Designing a minibinder against shikimate kinase from Planctomycetaceae

Target sequence: MIVSLIGYRGCGKSSLAPLIAERLHWRAVDSDRLIEEQAGCTIADIFKSHGEPEFRKIEAEILAQLFNEDQLVIATGGGAILNSQTCELMRHAGPVFWLSAPTEELIRRLTQDVSTTETRPALTDLKFEEEIRTVLQNRIPVYQAVSDFEVSTAGRTLTDLVDDILQLIQGWTPQSRTAIKEHTS

Starting binder, 65 residues: SAFEILEKILRKFNLKELQIFADAVIRMQNEVKEMESTKETEELSQTLQNIWALALMIKNELERQ

Co-folded model of the target and the binder:
């Protein structure tokens, strides 16, 4: 069985995946980090040298390989769900968790992270926020359709989130997809 | 809208028909992704993803009955 975490950038996938895997005595993989390790360069370098379509092809190939493994928690890239074949493989491999937060909260998290690690002009910050809103609004219907569970991360500790996700994993079977989706807050 | 019309049509499908349709949409998106990237192919790929997600949503609802 494979547990997949989906959601937009800044939703907590990379923080939660290792903690969930530790409690299960499984491995955790961040697919973006694995792509960089296998490519020998950053995702930014891949975009610069080959463009986004080539990155998405590499991402899909790596995720397809990961979905053939067992006892794995995968933190996926925010755009992994743009490939329908990847989504189908993900759902066949095990339960899918959408780590969600209000759009404004995600913008706040990403703006704080950019401000502490990168320099950006103020005008670029406004366009950056608008881009996030547009991208997220377009992706939410896909996150909703693909996921077995939506887990809201706003105002919650990592420990509480891990405990809730572990309880949901324990109760999940392939037959659970014939039940009404549960929303955890 | 066109998506609202499509949704009404797909809701008349049974589970088997929805799966066949969703598989066909996956194949179409795969073909588009193998093409040279243009504005049109990227828009079509995104449209196919949204159609696939709509089909999956309806399929999930039927499976919960």
């Amino acid at each position: 069985m494979i547990v997949s975490l989906i959601g937009y950038r800044g939703c907590g996938k990379s923080s939660l995946a290792p903690l969930i895997a530790e409690r299960l005595h499984w491995r955790a993989v961040d697919s973006d980090r694995l792509i960089e390790e296998q490519a020998g360069c950053t995702i930014a370098d891949i975009f610069k040298s080959h463009g986004e379509p080539e990155f998405r092809k590499i991402e899909a190939e790596i995720l397809a390989q990961l979905f053939n493994e067992d006892q794995l928690v995968i933190a996926t890239g925010g755009g992994a769900i743009l490939n329908s074949q990847t989504c189908e493989l993900m759902r066949h491999a095990g339960p899918v968790f959408w780590l969600s937060a209000p759009t404004e909260e995600l913008i706040r998290r990403l703006t704080q992270d950019v401000s502490t690690t990168e320099t950006r002009p103020a005008l670029t910050d406004l366009k950056f926020e608008e881009e996030i809103r547009t991208v997220l609004q377009n992706r939410i219907p896909v996150y909703q359709a693909v996921s077995d569970f939506e887990v809201s991360t706003a105002g919650r500790t990592l420990t509480d989130l891990v405990d809730d996700i572990l309880q949901l994993i324990q109760g999940w079977t392939p037959q659970s997809r014939t039940a009404i989706k549960e929303h955890t807050s | 809208s066109a998506f609202e019309i499509l949704e009404k049509i797909l809701r008349k499908f049974n589970l088997k028909e929805l799966q066949i349709f969703a598989d066909a949409v996956i194949r179409m998106q795969n073909e588009v992704k193998e093409m040279e990237s243009t504005k049109e192919t990227e828009e079509l790929s995104q449209t196919l993803q949204n159609i696939w997600a709509l089909a999956l949503m309806i399929k999930n609802e039927l499976e919960r009955q």

The site is a mostly helical surface of the target, centred on the stretch from Ile81 to Arg91 and on Val142, Ala145 and Val146. The binder's second helix lies against target Asn83, Ser84, Gln85 and Glu88, while its third runs from Ile81 across to Arg91 and Ala145. All structures and outcomes here are computed predictions, plausible but never checked by measurement.

Each variant is compared with the parent sequence, the best design up to that point. Edited residues always belong to the binder.

1. Q: What comes of alanine in place of Glu34 together with histidine in place of Asn60? A: The pair is predicted to weaken binding and is dropped. Glu34, on the second helix, only grazes target Lys57, and alanine makes no lasting contact. On the third helix, histidine keeps the asparagine's hydrogen bonds to target Arg91 and the Ala145 backbone. Binder Leu56 loses target Val146 while binder Gln49 gains Val142, and neither edit can be singled out.

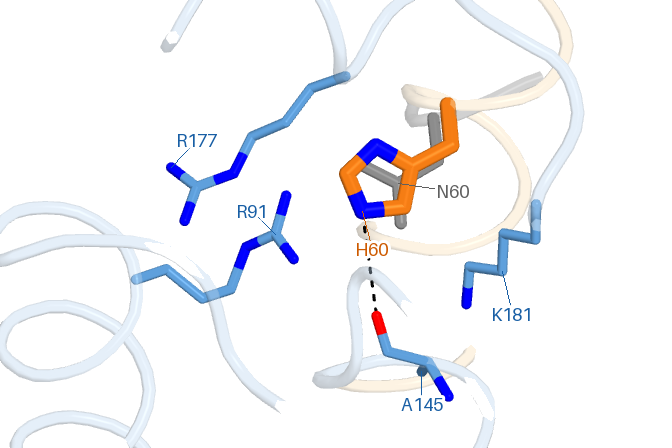
Histidine (orange) in place of Asn60 (gray), with target Arg91, Ala145, Arg177 and Lys181 in blue. Throughout, dashed lines are the polar contacts of just the one model drawn; the discussion ignores those that don't recur across predictions.

2. Q: How does aspartate in place of Gln49 fare? A: It is computed to be strongly unfavorable and is discarded. From the third helix, Gln49 hydrogen-bonds to the backbone of target Ile81 and Ser84 and rests against Leu82 and Asn83. With aspartate, the model finds no reliable placement for the binder. A shorter, charged side chain probably cannot reach those backbone groups and is costly to bury.

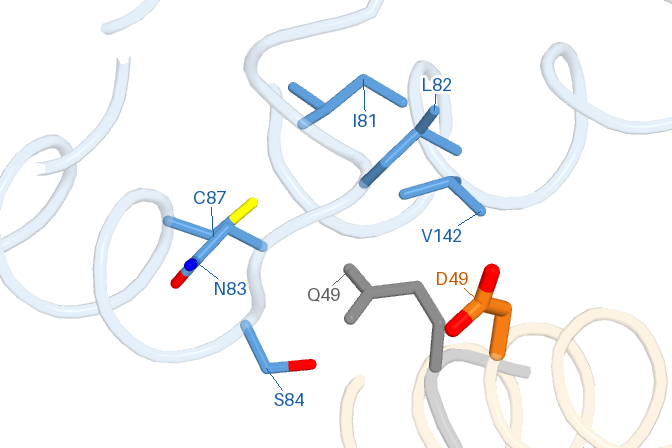
Aspartate in place of Gln49, with target Ile81 to Ser84, Cys87 and Val142.

3. Q: What about threonine in place of Gln49? A: This is predicted to weaken binding greatly, so glutamine stays. Again the binder's position is too uncertain to read contacts from. Threonine is neutral, so charge cannot explain both results. A short polar side chain may lose the glutamine's hydrogen bonds while offering little packing in return.

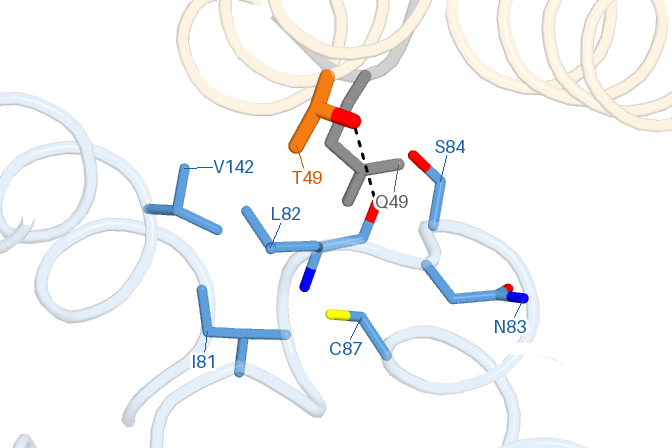
Threonine in place of Gln49, with target Ile81 to Ser84, Cys87 and Val142.

4. Q: What is the effect of glutamine in place of Asn60? A: The edit is computed to be unfavorable and is not kept. The longer amide makes the same hydrogen bonds to target Arg91 and the Ala145 backbone, so the contacts do not explain the result.

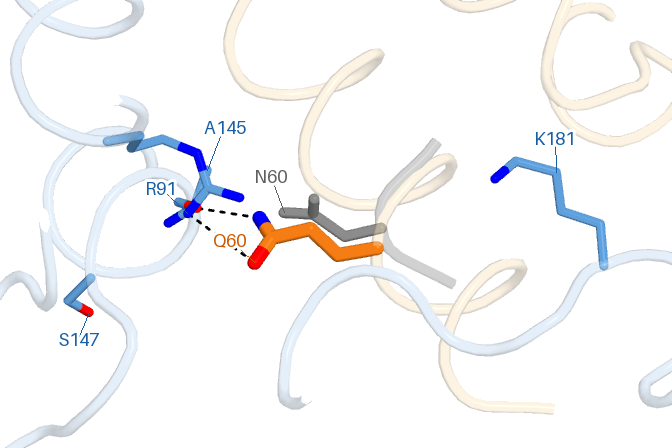
Glutamine in place of Asn60, near target Arg91, Ala145, Ser147 and Lys181.

5. Q: What happens with valine in place of Ala53? A: Binding is predicted to weaken, and alanine is retained. Both residues sit on the third helix against target Val142, and the variant even gains a salt bridge from binder Glu34 to target Lys57. Valine's branched side chain may crowd a close fit or suit the helix less well, though the contacts show neither.

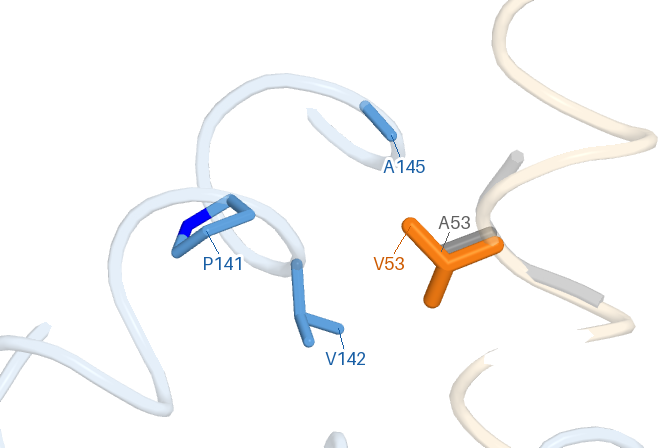
Valine in place of Ala53, near target Pro141, Val142 and Ala145.

6. Q: How does phenylalanine in place of Trp52 fare? A: It is predicted to strengthen binding, and this variant becomes the parent sequence. Tryptophan, on the third helix, lies against target Ser84, Cys87 and Val146. Phenylalanine keeps Ser84 and Cys87 but gives up Val146, while binder Gln49 now reaches target Val142. The smaller ring may let the helix settle more comfortably.

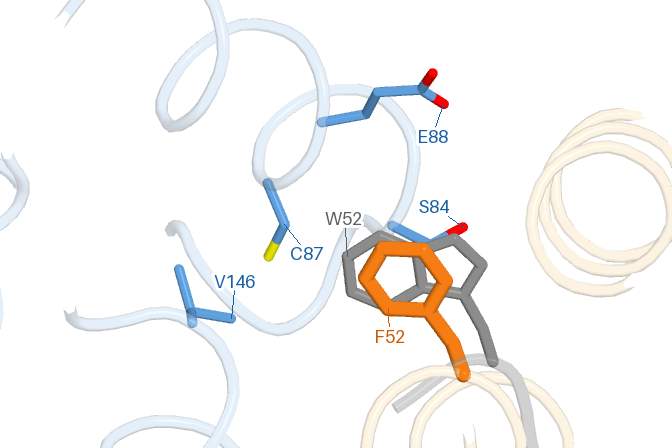
Phenylalanine in place of Trp52, with target Ser84, Cys87, Glu88 and Val146.

7. Q: What comes of methionine in place of Gln49? A: It is computed to be unfavorable and is set aside. The binder adopts a different pose, with methionine touching target Leu82 and Asn138. The backbone hydrogen bonds to Ile81 and Ser84 are gone, as is the packing with Ser84 and Val142. This long, flexible side chain seems unable to hold the original arrangement.

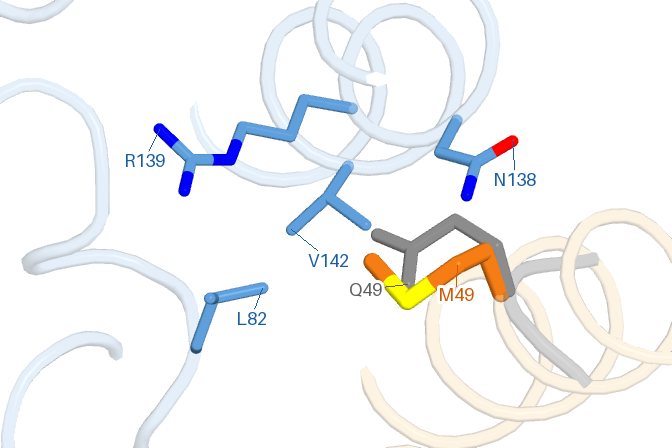
Methionine in place of Gln49, with the old binder overlaid on the new pose, near target Leu82, Asn138, Arg139 and Val142.

8. Q: What does isoleucine in place of Ala22 do? A: Predicted binding is essentially unchanged, and the parent sequence stands. Neither residue at this second-helix position makes lasting contact with the target, so the added bulk appears to have nothing there to engage.

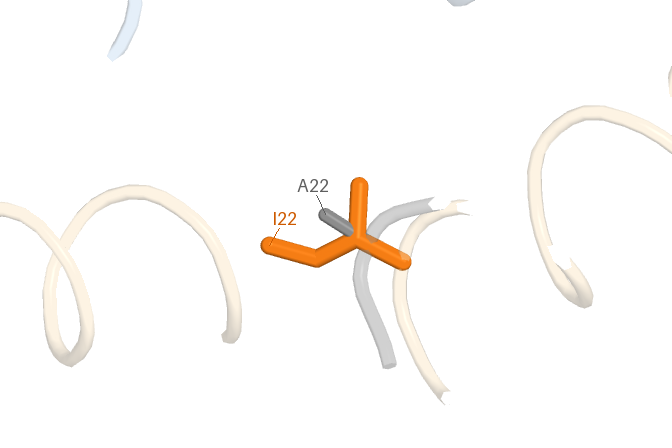
Isoleucine in place of Ala22, with no target residue close enough to draw.

9. Q: What about methionine in place of Gln46 with alanine in place of Glu63? A: The pair is computed to be about neutral and is not adopted. Both positions are on the third helix. Gln46 only brushes target Asn138, whereas methionine rests on Leu82. Position 63 trades a faint contact with target Ser176 for one with Ala179, and binder Ser37 loses target Pro53. These shifts may be minor or may cancel.

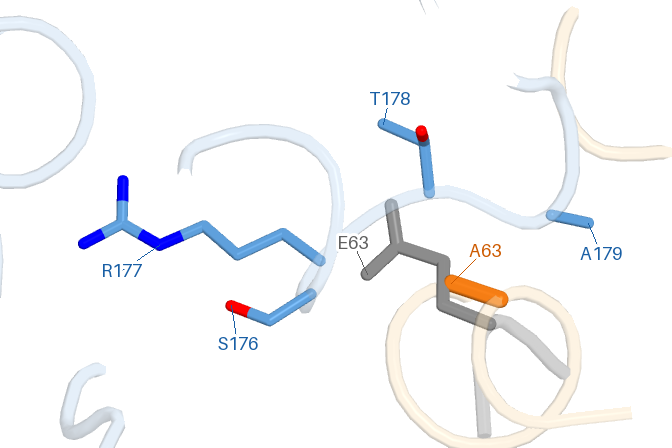
Alanine in place of Glu63, near target Ser176, Arg177, Thr178 and Ala179.

10. Q: What follows from aspartate in place of Glu17 and leucine in place of Met57? A: Binding is predicted to stay much the same, so neither edit is carried forward. Position 17, on the second helix, has no persistent target contact either way. On the third helix, leucine lies against target Gln144 and Ala145, where methionine only skims Ala145, but the extra packing brings no evident benefit.

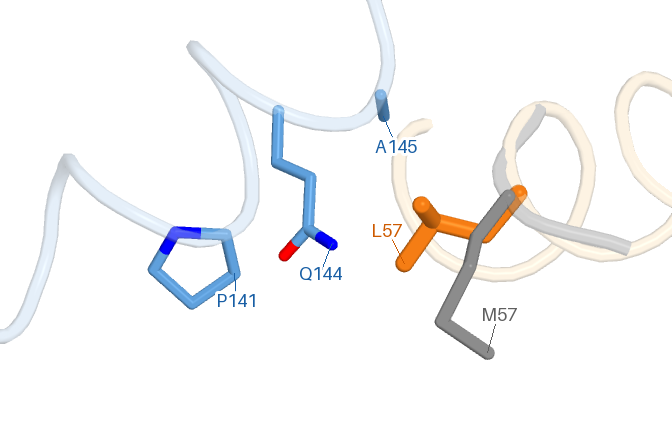
Leucine in place of Met57, near target Pro141, Gln144 and Ala145.

11. Q: How does leucine in place of Ile20 fare alongside tyrosine in place of Glu63? A: The combination is predicted to weaken binding sharply and is dropped. Ile20, on the second helix, touches target His183, and leucine does not. Tyrosine lies against target Thr178, whereas glutamate only brushes Ser176. A bulky ring could disturb this edge of the interface, but the variant does not separate the two edits.

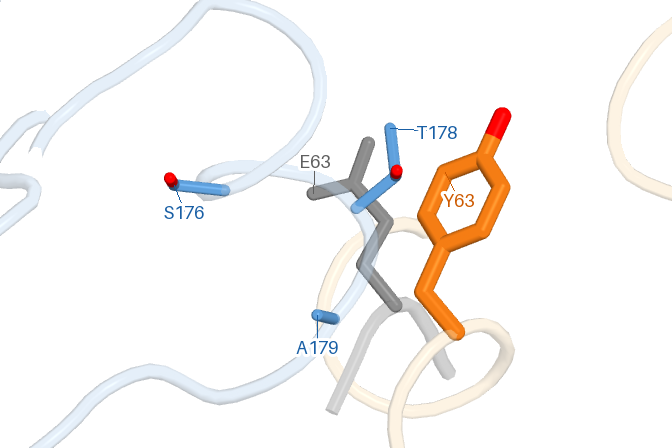
Tyrosine in place of Glu63, near target Ser176, Thr178 and Ala179.

12. Q: What happens with valine in place of Glu34 and leucine in place of Gln46? A: Together they are computed to be highly unfavorable, and both are discarded. Position 34 has no stable target contact before or after, and position 46 loses only its slight touch on target Asn138. The contacts do not account for so large an effect.

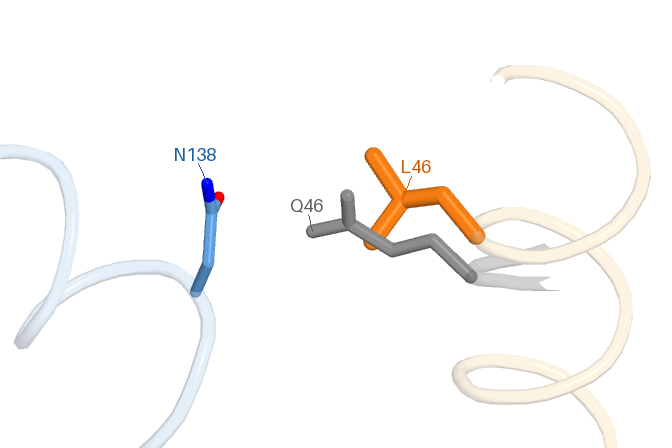
Leucine in place of Gln46, near target Asn138.

13. Q: What is the effect of serine in place of Ile20? A: It makes little predicted difference, and isoleucine stays. Serine loses the contact with target His183, and binder Gln49 slips away from target Val142. The His183 contact therefore looks dispensable, and its loss alone is unlikely to explain variant 11.

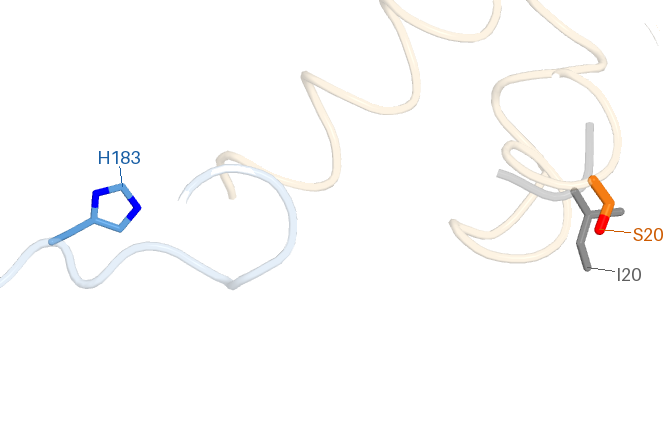
Serine in place of Ile20, near target His183.

14. Q: What about asparagine in place of Glu34 with glycine in place of Glu63? A: The computed outcome is about level with the parent sequence, which is retained. Position 34 again holds no lasting contact, and glycine gives up only the glancing one with target Ser176. Neither acidic side chain appears essential.

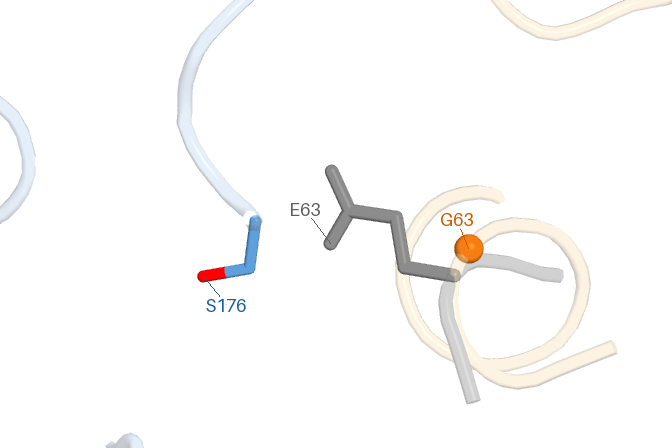
Glycine in place of Glu63, near target Ser176.

15. Q: What comes of leucine in place of Gln49 together with lysine in place of Asn60? A: The pair is predicted to strengthen binding, and both edits are carried forward. Leucine gives up the glutamine's hydrogen bonds but nestles against target Ile81, Leu82, Ser84 and Val142, so compact nonpolar packing may substitute for them. Lysine loses the hydrogen bond to target Arg91 and lies along it despite their like charges. It keeps the bond to the Ala145 backbone and adds bonds to the backbone of Gln144 and Ser147, where carbonyls at a helix end would suit its positive tip. Binder Ser37 loses target Pro53. Neither edit is tested alone, so the credit belongs to the pair.

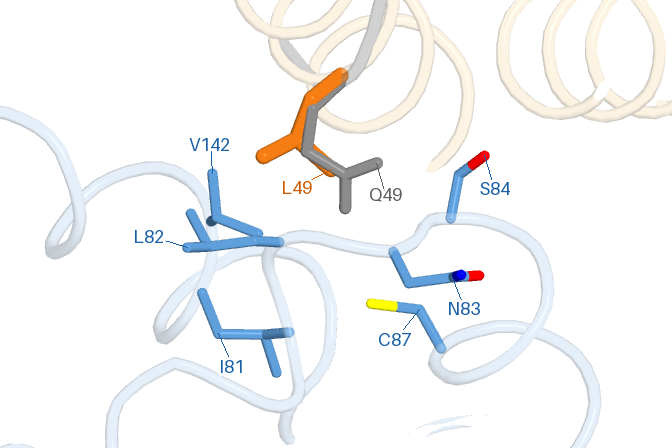
Leucine in place of Gln49, with target Ile81 to Ser84, Cys87 and Val142.

The best design overall is variant 15, which carries Leu49, Phe52 and Lys60. It is predicted to bind much more strongly than the starting binder, and its interface is modelled with confidence.

Final sequence: SAFEILEKILRKFNLKELQIFADAVIRMQNEVKEMESTKETEELSQTLLNIFALALMIKKELERQ

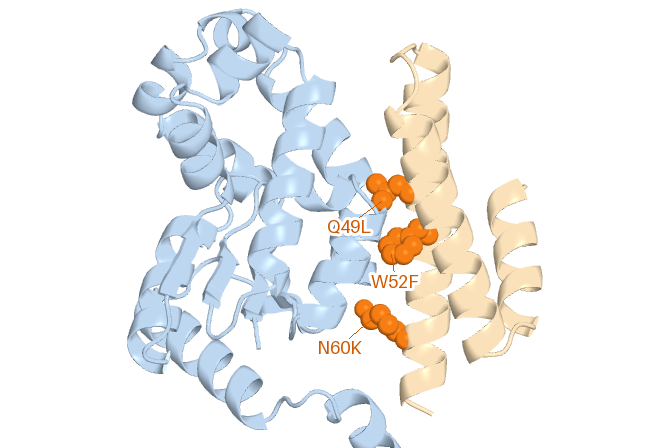
The final complex, with the target pale blue, the binder pale orange and the side chains that differ from the start as orange spheres.

For this target, the predictions favor a third helix with closely fitted side chains. They prefer phenylalanine to tryptophan at binder position 52, against target Ser84 and Cys87, and alanine to valine at 53, against Val142. Leu56, never edited, covers target Arg91, Ala145 and Val146. Position 49 does well with glutamine bonded to the target backbone, and the best design pairs leucine there with a lysine at 60 that reaches the backbone from Gln144 to Ser147.

The second helix supplies mostly polar contacts. Binder Gln19 bonds to target Glu88, Gln29 to Leu82 and Ser84, and Asn30 to Gln85, with Ile26 and Lys33 packing alongside, though none of these is tested by an edit. Binder Glu34 forms a salt bridge with target Lys57 in the final model but appears replaceable.

The predictions argue against aspartate, threonine or methionine at 49, valine at 53 and glutamine at 60. They also disfavor the pairs Ala34 with His60, Leu20 with Tyr63, and Val34 with Leu46. Extra packing at the edge of the site brings no predicted gain in these variants.